The target is a peptidyl-prolyl cis-trans isomerase from a Chloroflexota bacterium.

Target sequence: MDQDKAATVELDNGGSFTFTLHADKAPRTVDNFIAKATSGFYDGLSFHRVVPGFVAQGGDPKGTGTGGGSQPTELNDLPFDKGAVGVARGGDISVSNDAQWFVCTGDAPHLDGKYTNFGTITAGQDVVDRITVGTRIKSIGVA

Starting nanobody, numbered sequentially along the chain: QVQLQESGGGLVQPGGSLRLSCAASGTDFRLSDHGWYRQAPGKERELVASISAFGLTDYAESVEGRFTISRDNVKNTLYLQMNSLKPEDTAMYYCRDEDSESWGQGTQVTVSS

Backbone model:
Amino acid sequence: MDQDKAATVELDNGGSFTFTLHADKAPRTVDNFIAKATSGFYDGLSFHRVVPGFVAQGGDPKGTGTGGGSQPTELNDLPFDKGAVGVARGGDISVSNDAQWFVCTGDAPHLDGKYTNFGTITAGQDVVDRITVGTRIKSIGVA
Amino acid sequence: QVQLQESGGGLVQPGGSLRLSCAASGTDFRLSDHGWYRQAPGKERELVASISAFGLTDYAESVEGRFTISRDNVKNTLYLQMNSLKPEDTAMYYCRDEDSESWGQGTQVTVSS
Repeated sequence: MDQDKAATVELDNGGSFTFTLHADKAPRTVDNFIAKATSGFYDGLSFHRVVPGFVAQGGDPKGTGTGGGSQPTELNDLPFDKGAVGVARGGDISVSNDAQWFVCTGDAPHLDGKYTNFGTITAGQDVVDRITVGTRIKSIGVA
Repeated sequence: QVQLQESGGGLVQPGGSLRLSCAASGTDFRLSDHGWYRQAPGKERELVASISAFGLTDYAESVEGRFTISRDNVKNTLYLQMNSLKPEDTAMYYCRDEDSESWGQGTQVTVSS
């Protein structure tokens, strides 16, 4: 039986969290994330922006919010409830960042249908809710 | 209710600089997308610069490298730094909250020798 893969993120603060990767809803985004995760691209990168009750945002190789390349936006019908995992982008809805991603720490329905939603937390939401600016990713495993 | 008020426009010589401000109430700039637009006489209103809820920015090709959008989350204020101004930048400039689709009243920028 086919099942979605999951990503487990180990943080430098000793916590971890796990989210399902929605390959059927955002296939190119999920493929890109898996490739980056399994090659160690995210190892040592930080959550550079945290807005309490909204998101924890990271994955930028520059650590400033200005890094990363581009990938097509893959809109879908998944809601941005607390625990949703999405891809950051600028003002052009058709183009998303290929490195920067975020996890919702509160419901964000204003993002629905406007950003790529590619994951849902299945464990460790409490760890995500406590992420602070500068928390680093130790590793990301995909299974 | 979202309310937006632009300021900082004026008359400036070619090559000069201006910084526009957009003060906001009823919205949180950290949570939503915002943009600066401009409208020259006889032309359609056009997007000049945007900043997303995630801090990523985009610029019209005509202003890239010269204009910078930013925000101050403490003051809840959106900025547009305009450098190397040209006569073709002359327009009424508006800020917009993209989620509520609210506009400010506009501030005039005139670039003339």

All complexes described here are computational models, and the binding outcomes drawn from them are predictions, not measurements.

Round 1 combines L31Q and D33E in the binder's CDR1 with D58E in CDR2, and the variant is expected to be a weaker binder than the start. Q31 keeps the leucine's contacts and adds packing against target H110. E33 retains the salt bridge to target R89 but loses the hydrogen bond to Y115. E58 shifts its hydrogen bond from the backbone of target G91 to that of D92, bringing two negative charges together. The lost bond and the repulsion are both plausible costs.

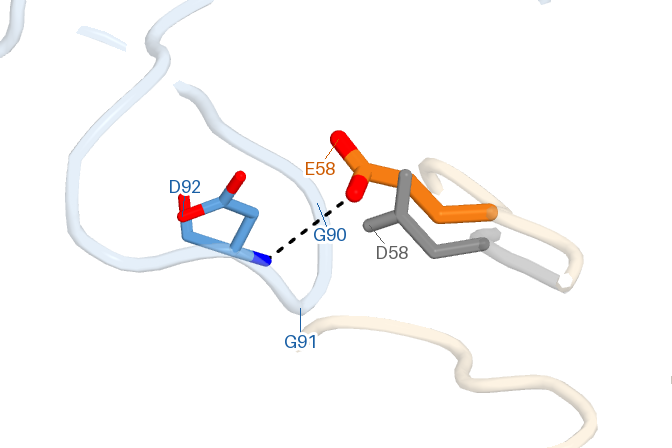
D58E beside target G90, G91 and D92, with the old side chain gray, the new one orange and target residues blue. Here and below, any dashes link polar atoms that lie close in one sampled model; the text counts only contacts that most of the models share.

In round 2, the CDR2 replacement L56Y is predicted to be severely damaging. The leucine lies against target loop residues A88 and R89, whereas the tyrosine variant cannot be placed reliably on the target. The ring may be too bulky for this spot.

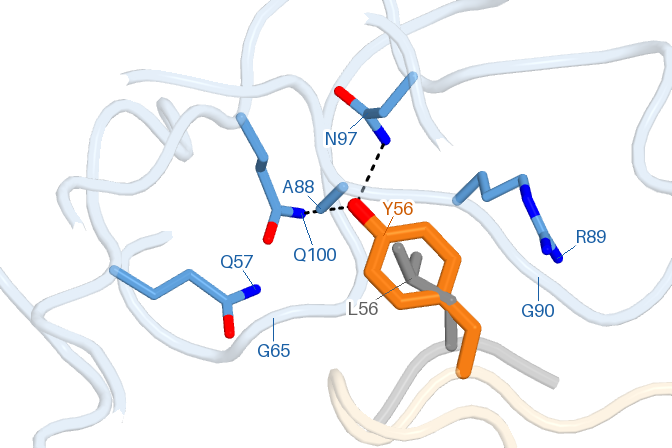
L56Y with target A88, R89 and G90.

Round 3 tests F54I in CDR2 and yields what is expected to be a much weaker binder. The binder's phenylalanine fills a largely hydrophobic pocket formed by target F54, V55, Q57, A88, F102, L111 and Y115, and its backbone hydrogen-bonds to Q57. Isoleucine loses V55, L111 and that bond, although it forms a backbone bond to target R49 and neighboring contacts rearrange. The shorter, branched side chain probably fills the pocket less well.

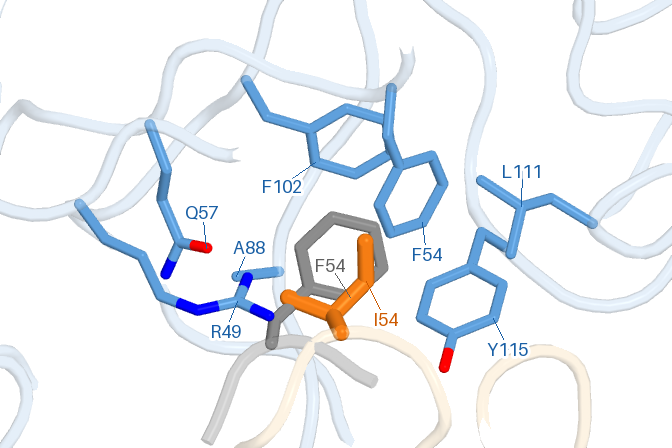
F54I among target F54, Q57, F102, L111 and Y115.

L31P, A53N and F54H, made together in round 4, are predicted to be highly damaging. No dependable binding mode emerges. Proline could distort CDR1 where it meets target H110, asparagine could crowd the alanine's place against target F54, and histidine brings polarity into the pocket. Their separate effects are unknown.

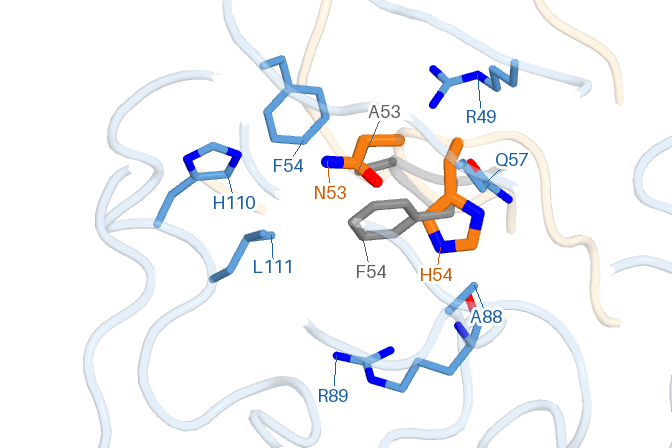
F54H and A53N, overlaid on the earlier design's pose, near target R49, F54, Q57 and L111.

With S52L in round 5, the nanobody is expected to bind far more weakly. This CDR2 serine hydrogen-bonds to the backbone of target R89 and sits against G90. The leucine variant has no trustworthy placement, suggesting that the position needs a small side chain, a hydroxyl group or both.

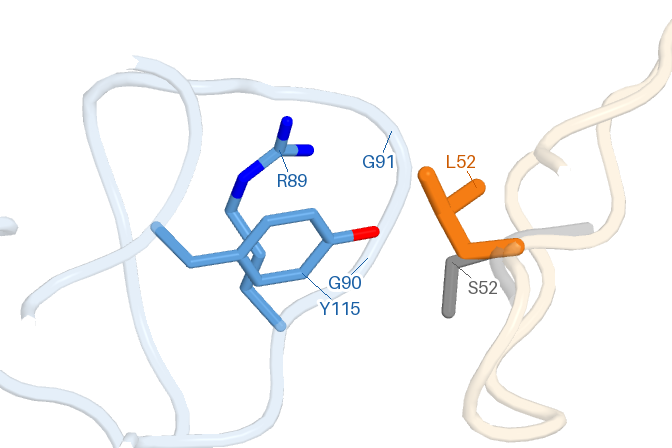
S52L beside target R89, G90 and G91.

Round 6 introduces D99N in CDR3, which is predicted to be tolerated, with no clear change. The aspartate rests on target H110 and forms a salt bridge with K114, while asparagine only grazes them. That salt bridge therefore seems to contribute little. D99 is retained.

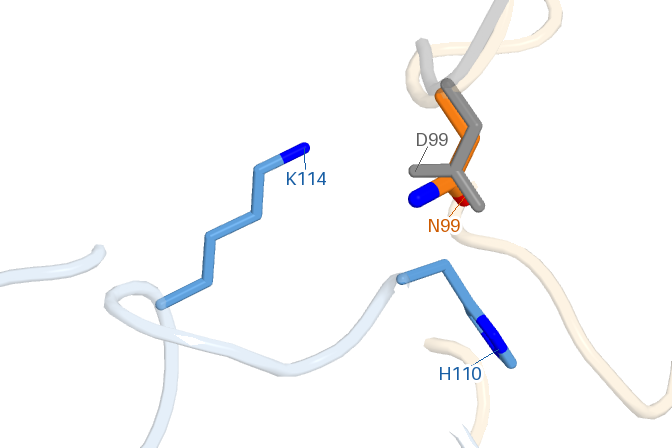
D99N near target H110 and K114.

The replacement in round 7, L31V, is predicted to be advantageous. Like leucine, valine packs against target F54 and makes a backbone hydrogen bond to H110, so the contacts do not explain the gain. This variant becomes the best design so far.

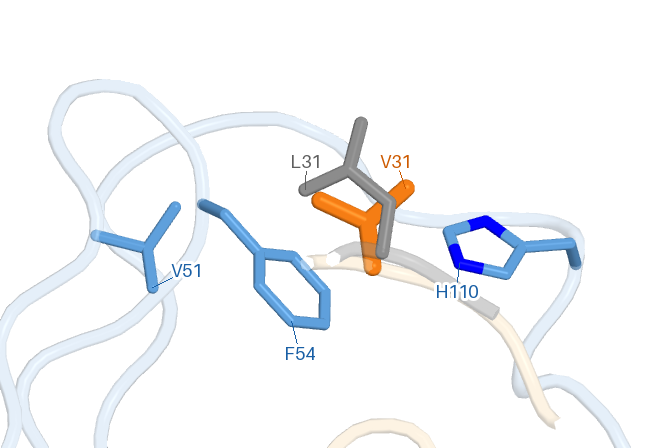
L31V with target V51, F54 and H110.

Round 8 adds V31M, L56Q and D58H, giving what is expected to be a weaker binder than the best design so far. M31 preserves the valine's contacts, and Q56 keeps the packing on target A88 and R89 while gaining a hydrogen bond to Q100. H58, however, gives up the aspartate's bond to the backbone of target G91. This is the most visible loss, though the round does not isolate it.

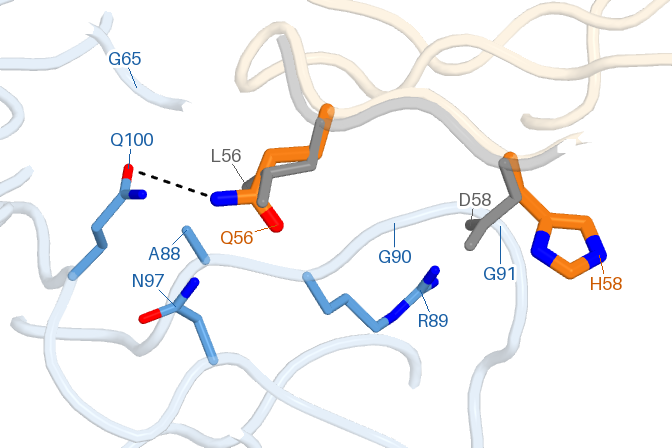
L56Q and D58H near target A88, R89, G91 and Q100.

In round 9, the CDR2 set S50T, L56K and D58E is predicted to be severely damaging. The modeled complex is too uncertain to assign new contacts. All three positions face the target loop spanning A88 to G91, and a lysine at 56 could be repelled by target R89.

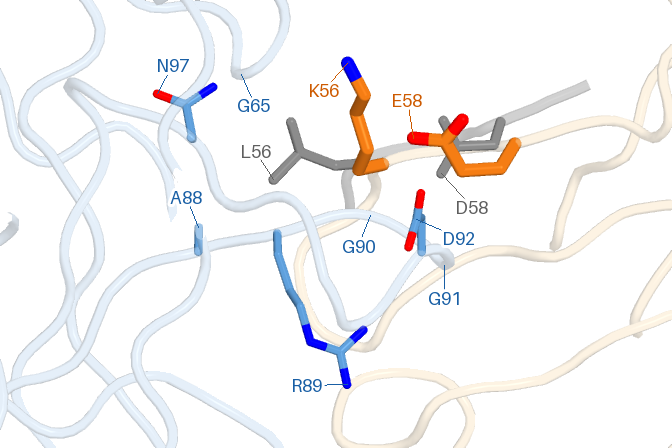
L56K and D58E beside target A88, R89, G90, G91 and D92.

S50T alone, in round 10, is predicted to be tolerated without benefit and is not kept. Serine and threonine both merely brush target G91. The preceding result thus points more to L56K, D58E or the combination than to the threonine itself.

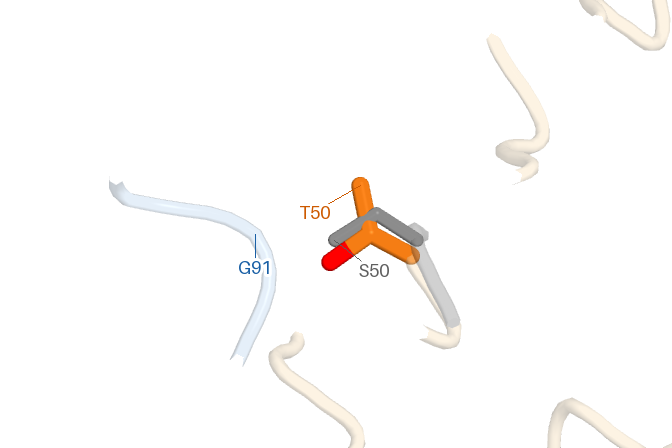
S50T near target G91.

Round 11 makes F54M, and the resulting nanobody is expected to be a stronger binder. Methionine reaches all the same pocket residues as phenylalanine and keeps the backbone bond to target Q57. Binder A53 gains a backbone hydrogen bond to target Y115, while binder L56 loses touch with A88. A long, flexible, nonpolar chain may adapt to the pocket better than a rigid ring, while reaching walls that isoleucine misses. M54 joins V31 in the best design so far.

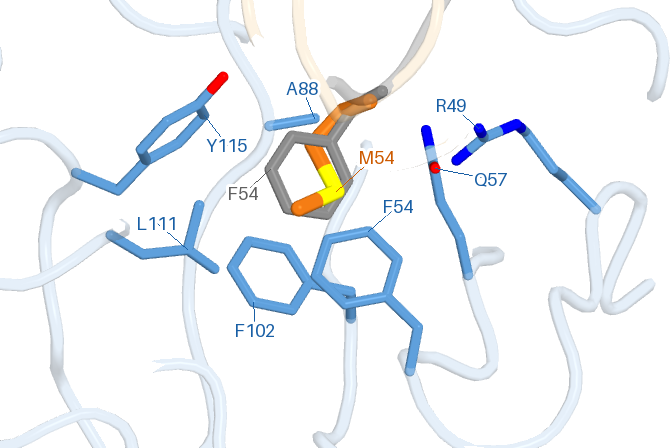
F54M among target F54, Q57, F102, L111 and Y115.

For G55D in CDR2, tested in round 12, the prediction is essentially no change. Glycine has only marginal contact with target R49, whereas aspartate packs against it and forms a salt bridge. The cost of shedding water or restricting the loop may offset that pairing. Glycine stays.

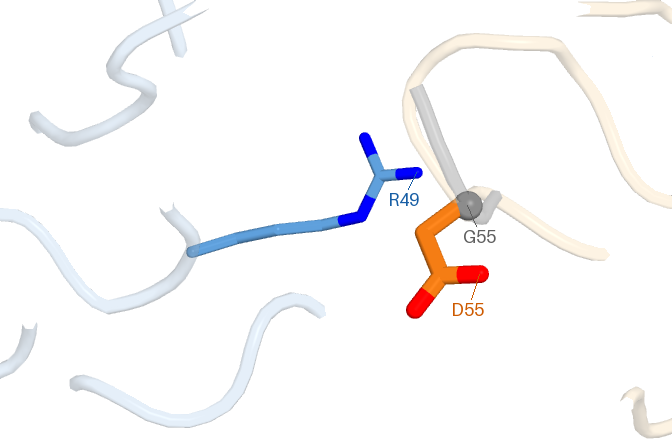
G55D beside target R49.

Round 13 brings together L56R, D58R and the CDR3 replacement E98V, and a much weaker binder is expected. R56 stays against target R89, loses the leucine's contact with N97 and hydrogen-bonds to the backbones of G65 and G67. R58 touches target G91 without the aspartate's hydrogen bond, and V98 loses a faint contact with K114. Added positive charge near target R89 may outweigh the new bonds.

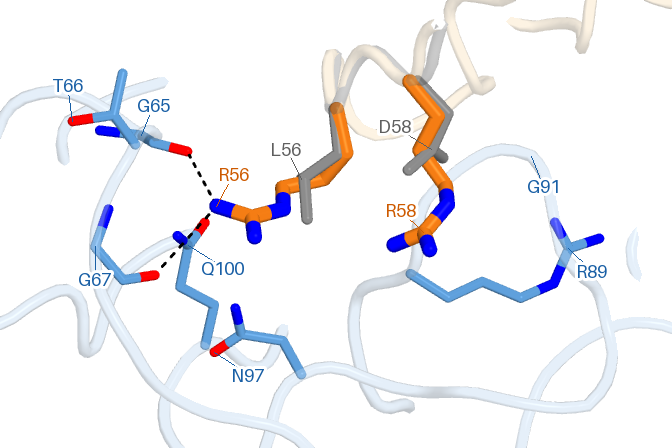
L56R and D58R with target G65, G67, R89, G91 and N97.

E98D, in round 14, is predicted to be tolerated and about neutral. Both acidic side chains lie at the limit of contact with target K114, so shortening the chain changes little here. It is not adopted in this round.

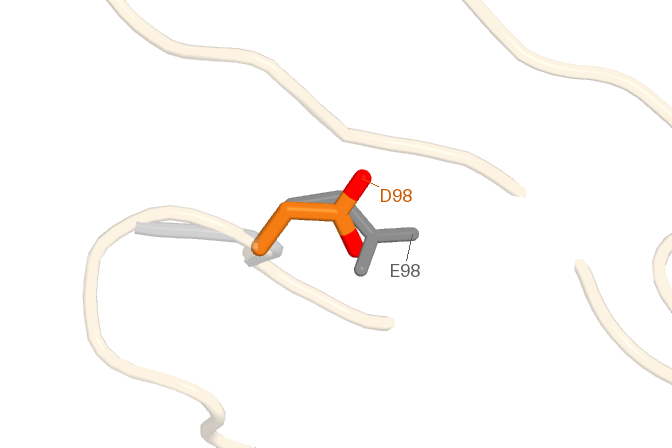
E98D, with no target residue close enough to be drawn.

Round 15 combines the CDR1 replacements D28G and V31L with E98D, and the set is predicted to be advantageous. Position 28 has no stable contact with the target before or after. The restored L31 adds packing on target V51, and D98 now forms the salt bridge to target K114 in place of D99. Binder A53 and L56 gain contact with target Y115 and G90, respectively, while binder R30 lets go of target R49 and V51. Because E98D alone is neutral and valine is favored over leucine in round 7, the benefit may come from glycine reshaping CDR1 or from the combination, but D28G is never tested alone. All three replacements enter the best design so far.

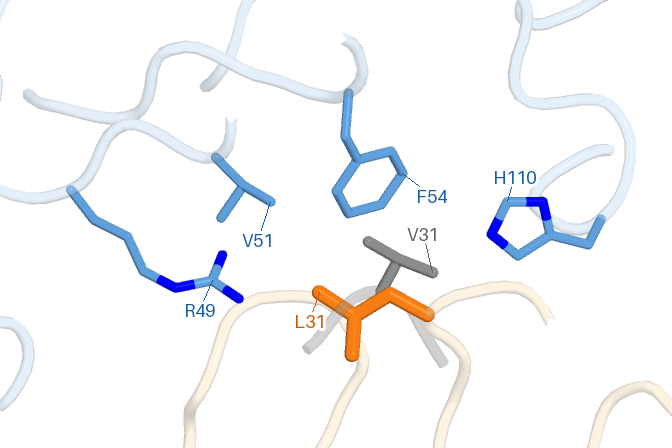
V31L with target R49, V51, F54 and H110.

The round 16 variant, carrying L31F, D33N and D58N, is expected to be a far weaker binder. F31 trades packing on target V51 for H110, and binder A53 no longer packs on target Y115. N33 keeps the hydrogen bond to Y115 but cannot form the salt bridge to target R89. N58 still bonds to target G91, and binder D99 regains its salt bridge to K114. Removing two negative charges near R89, especially that of D33, is a plausible cause, though the larger ring at 31 may contribute.

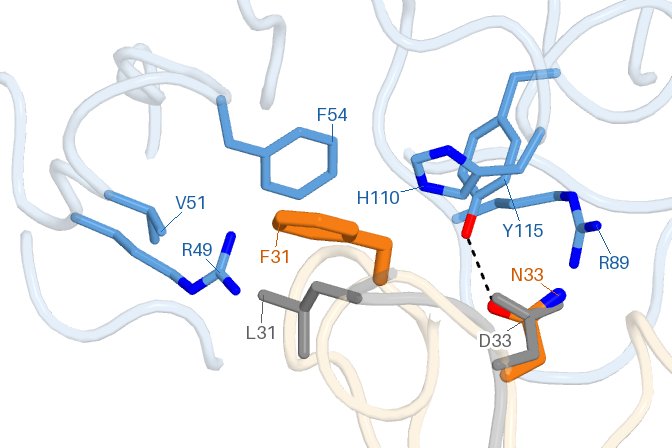
L31F and D33N near target V51, F54, R89, H110 and Y115.

In round 17, R30P in CDR1 with S52K and L56R in CDR2 is predicted to be highly damaging. The variant has no reliable docked arrangement. The original residues contact target H110 (position 30) and R89 and G90 (positions 52 and 56). Two long cationic side chains beside R89 could cause crowding and repulsion, and proline could strain CDR1.

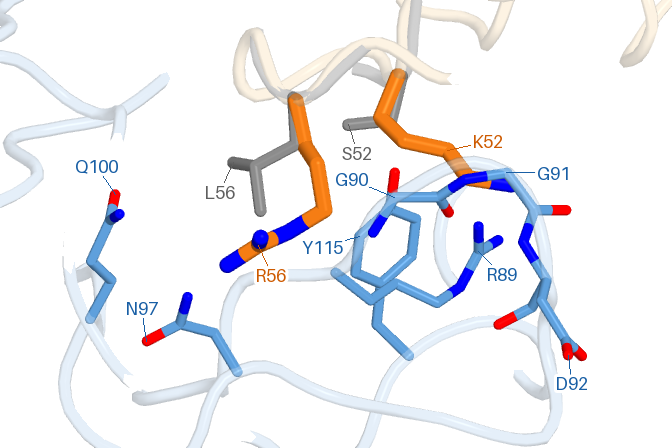
L56R and S52K, overlaid on the earlier design's pose, near target R89, G90 and G91.

The best design overall comes from round 15 and differs from the start by D28G, F54M and E98D. It is expected to be a much stronger binder than the starting nanobody, and its interface is modeled with confidence.

Final sequence: QVQLQESGGGLVQPGGSLRLSCAASGTGFRLSDHGWYRQAPGKERELVASISAMGLTDYAESVEGRFTISRDNVKNTLYLQMNSLKPEDTAMYYCRDDDSESWGQGTQVTVSS

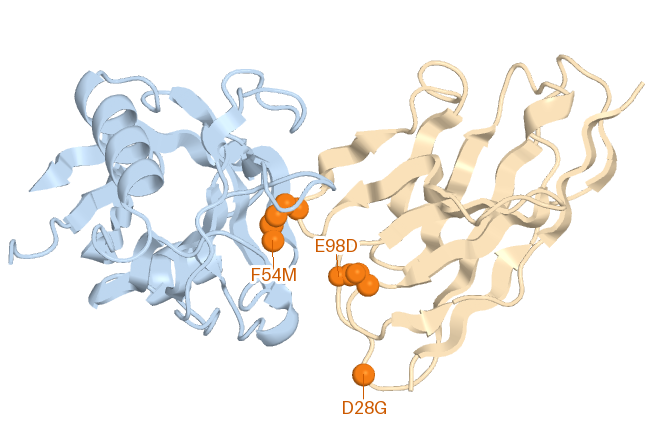
The whole final complex, with the target pale blue, the binder pale orange and side chains that differ from the start as orange spheres.

Against this target, the predictions favor a nonpolar side chain at binder position 54 that fills the pocket around target F54, F102 and L111, with methionine ahead of phenylalanine and isoleucine well behind. Next to it, binder A53 supplies backbone bonds to target R49 and Y115. Along the target's A88 to G91 loop, they favor a small serine at 52, leucine at 56 and aspartates at 33 and 58, although the evidence for the aspartates comes only from combined replacements. Position 31 suits valine or leucine against target F54, depending on the surrounding sequence. Salt bridges from positions 55 and 99 bring little predicted benefit on their own. The models argue against bulk at 52, an aromatic ring at 56 and, less directly, extra positive charge near target R89.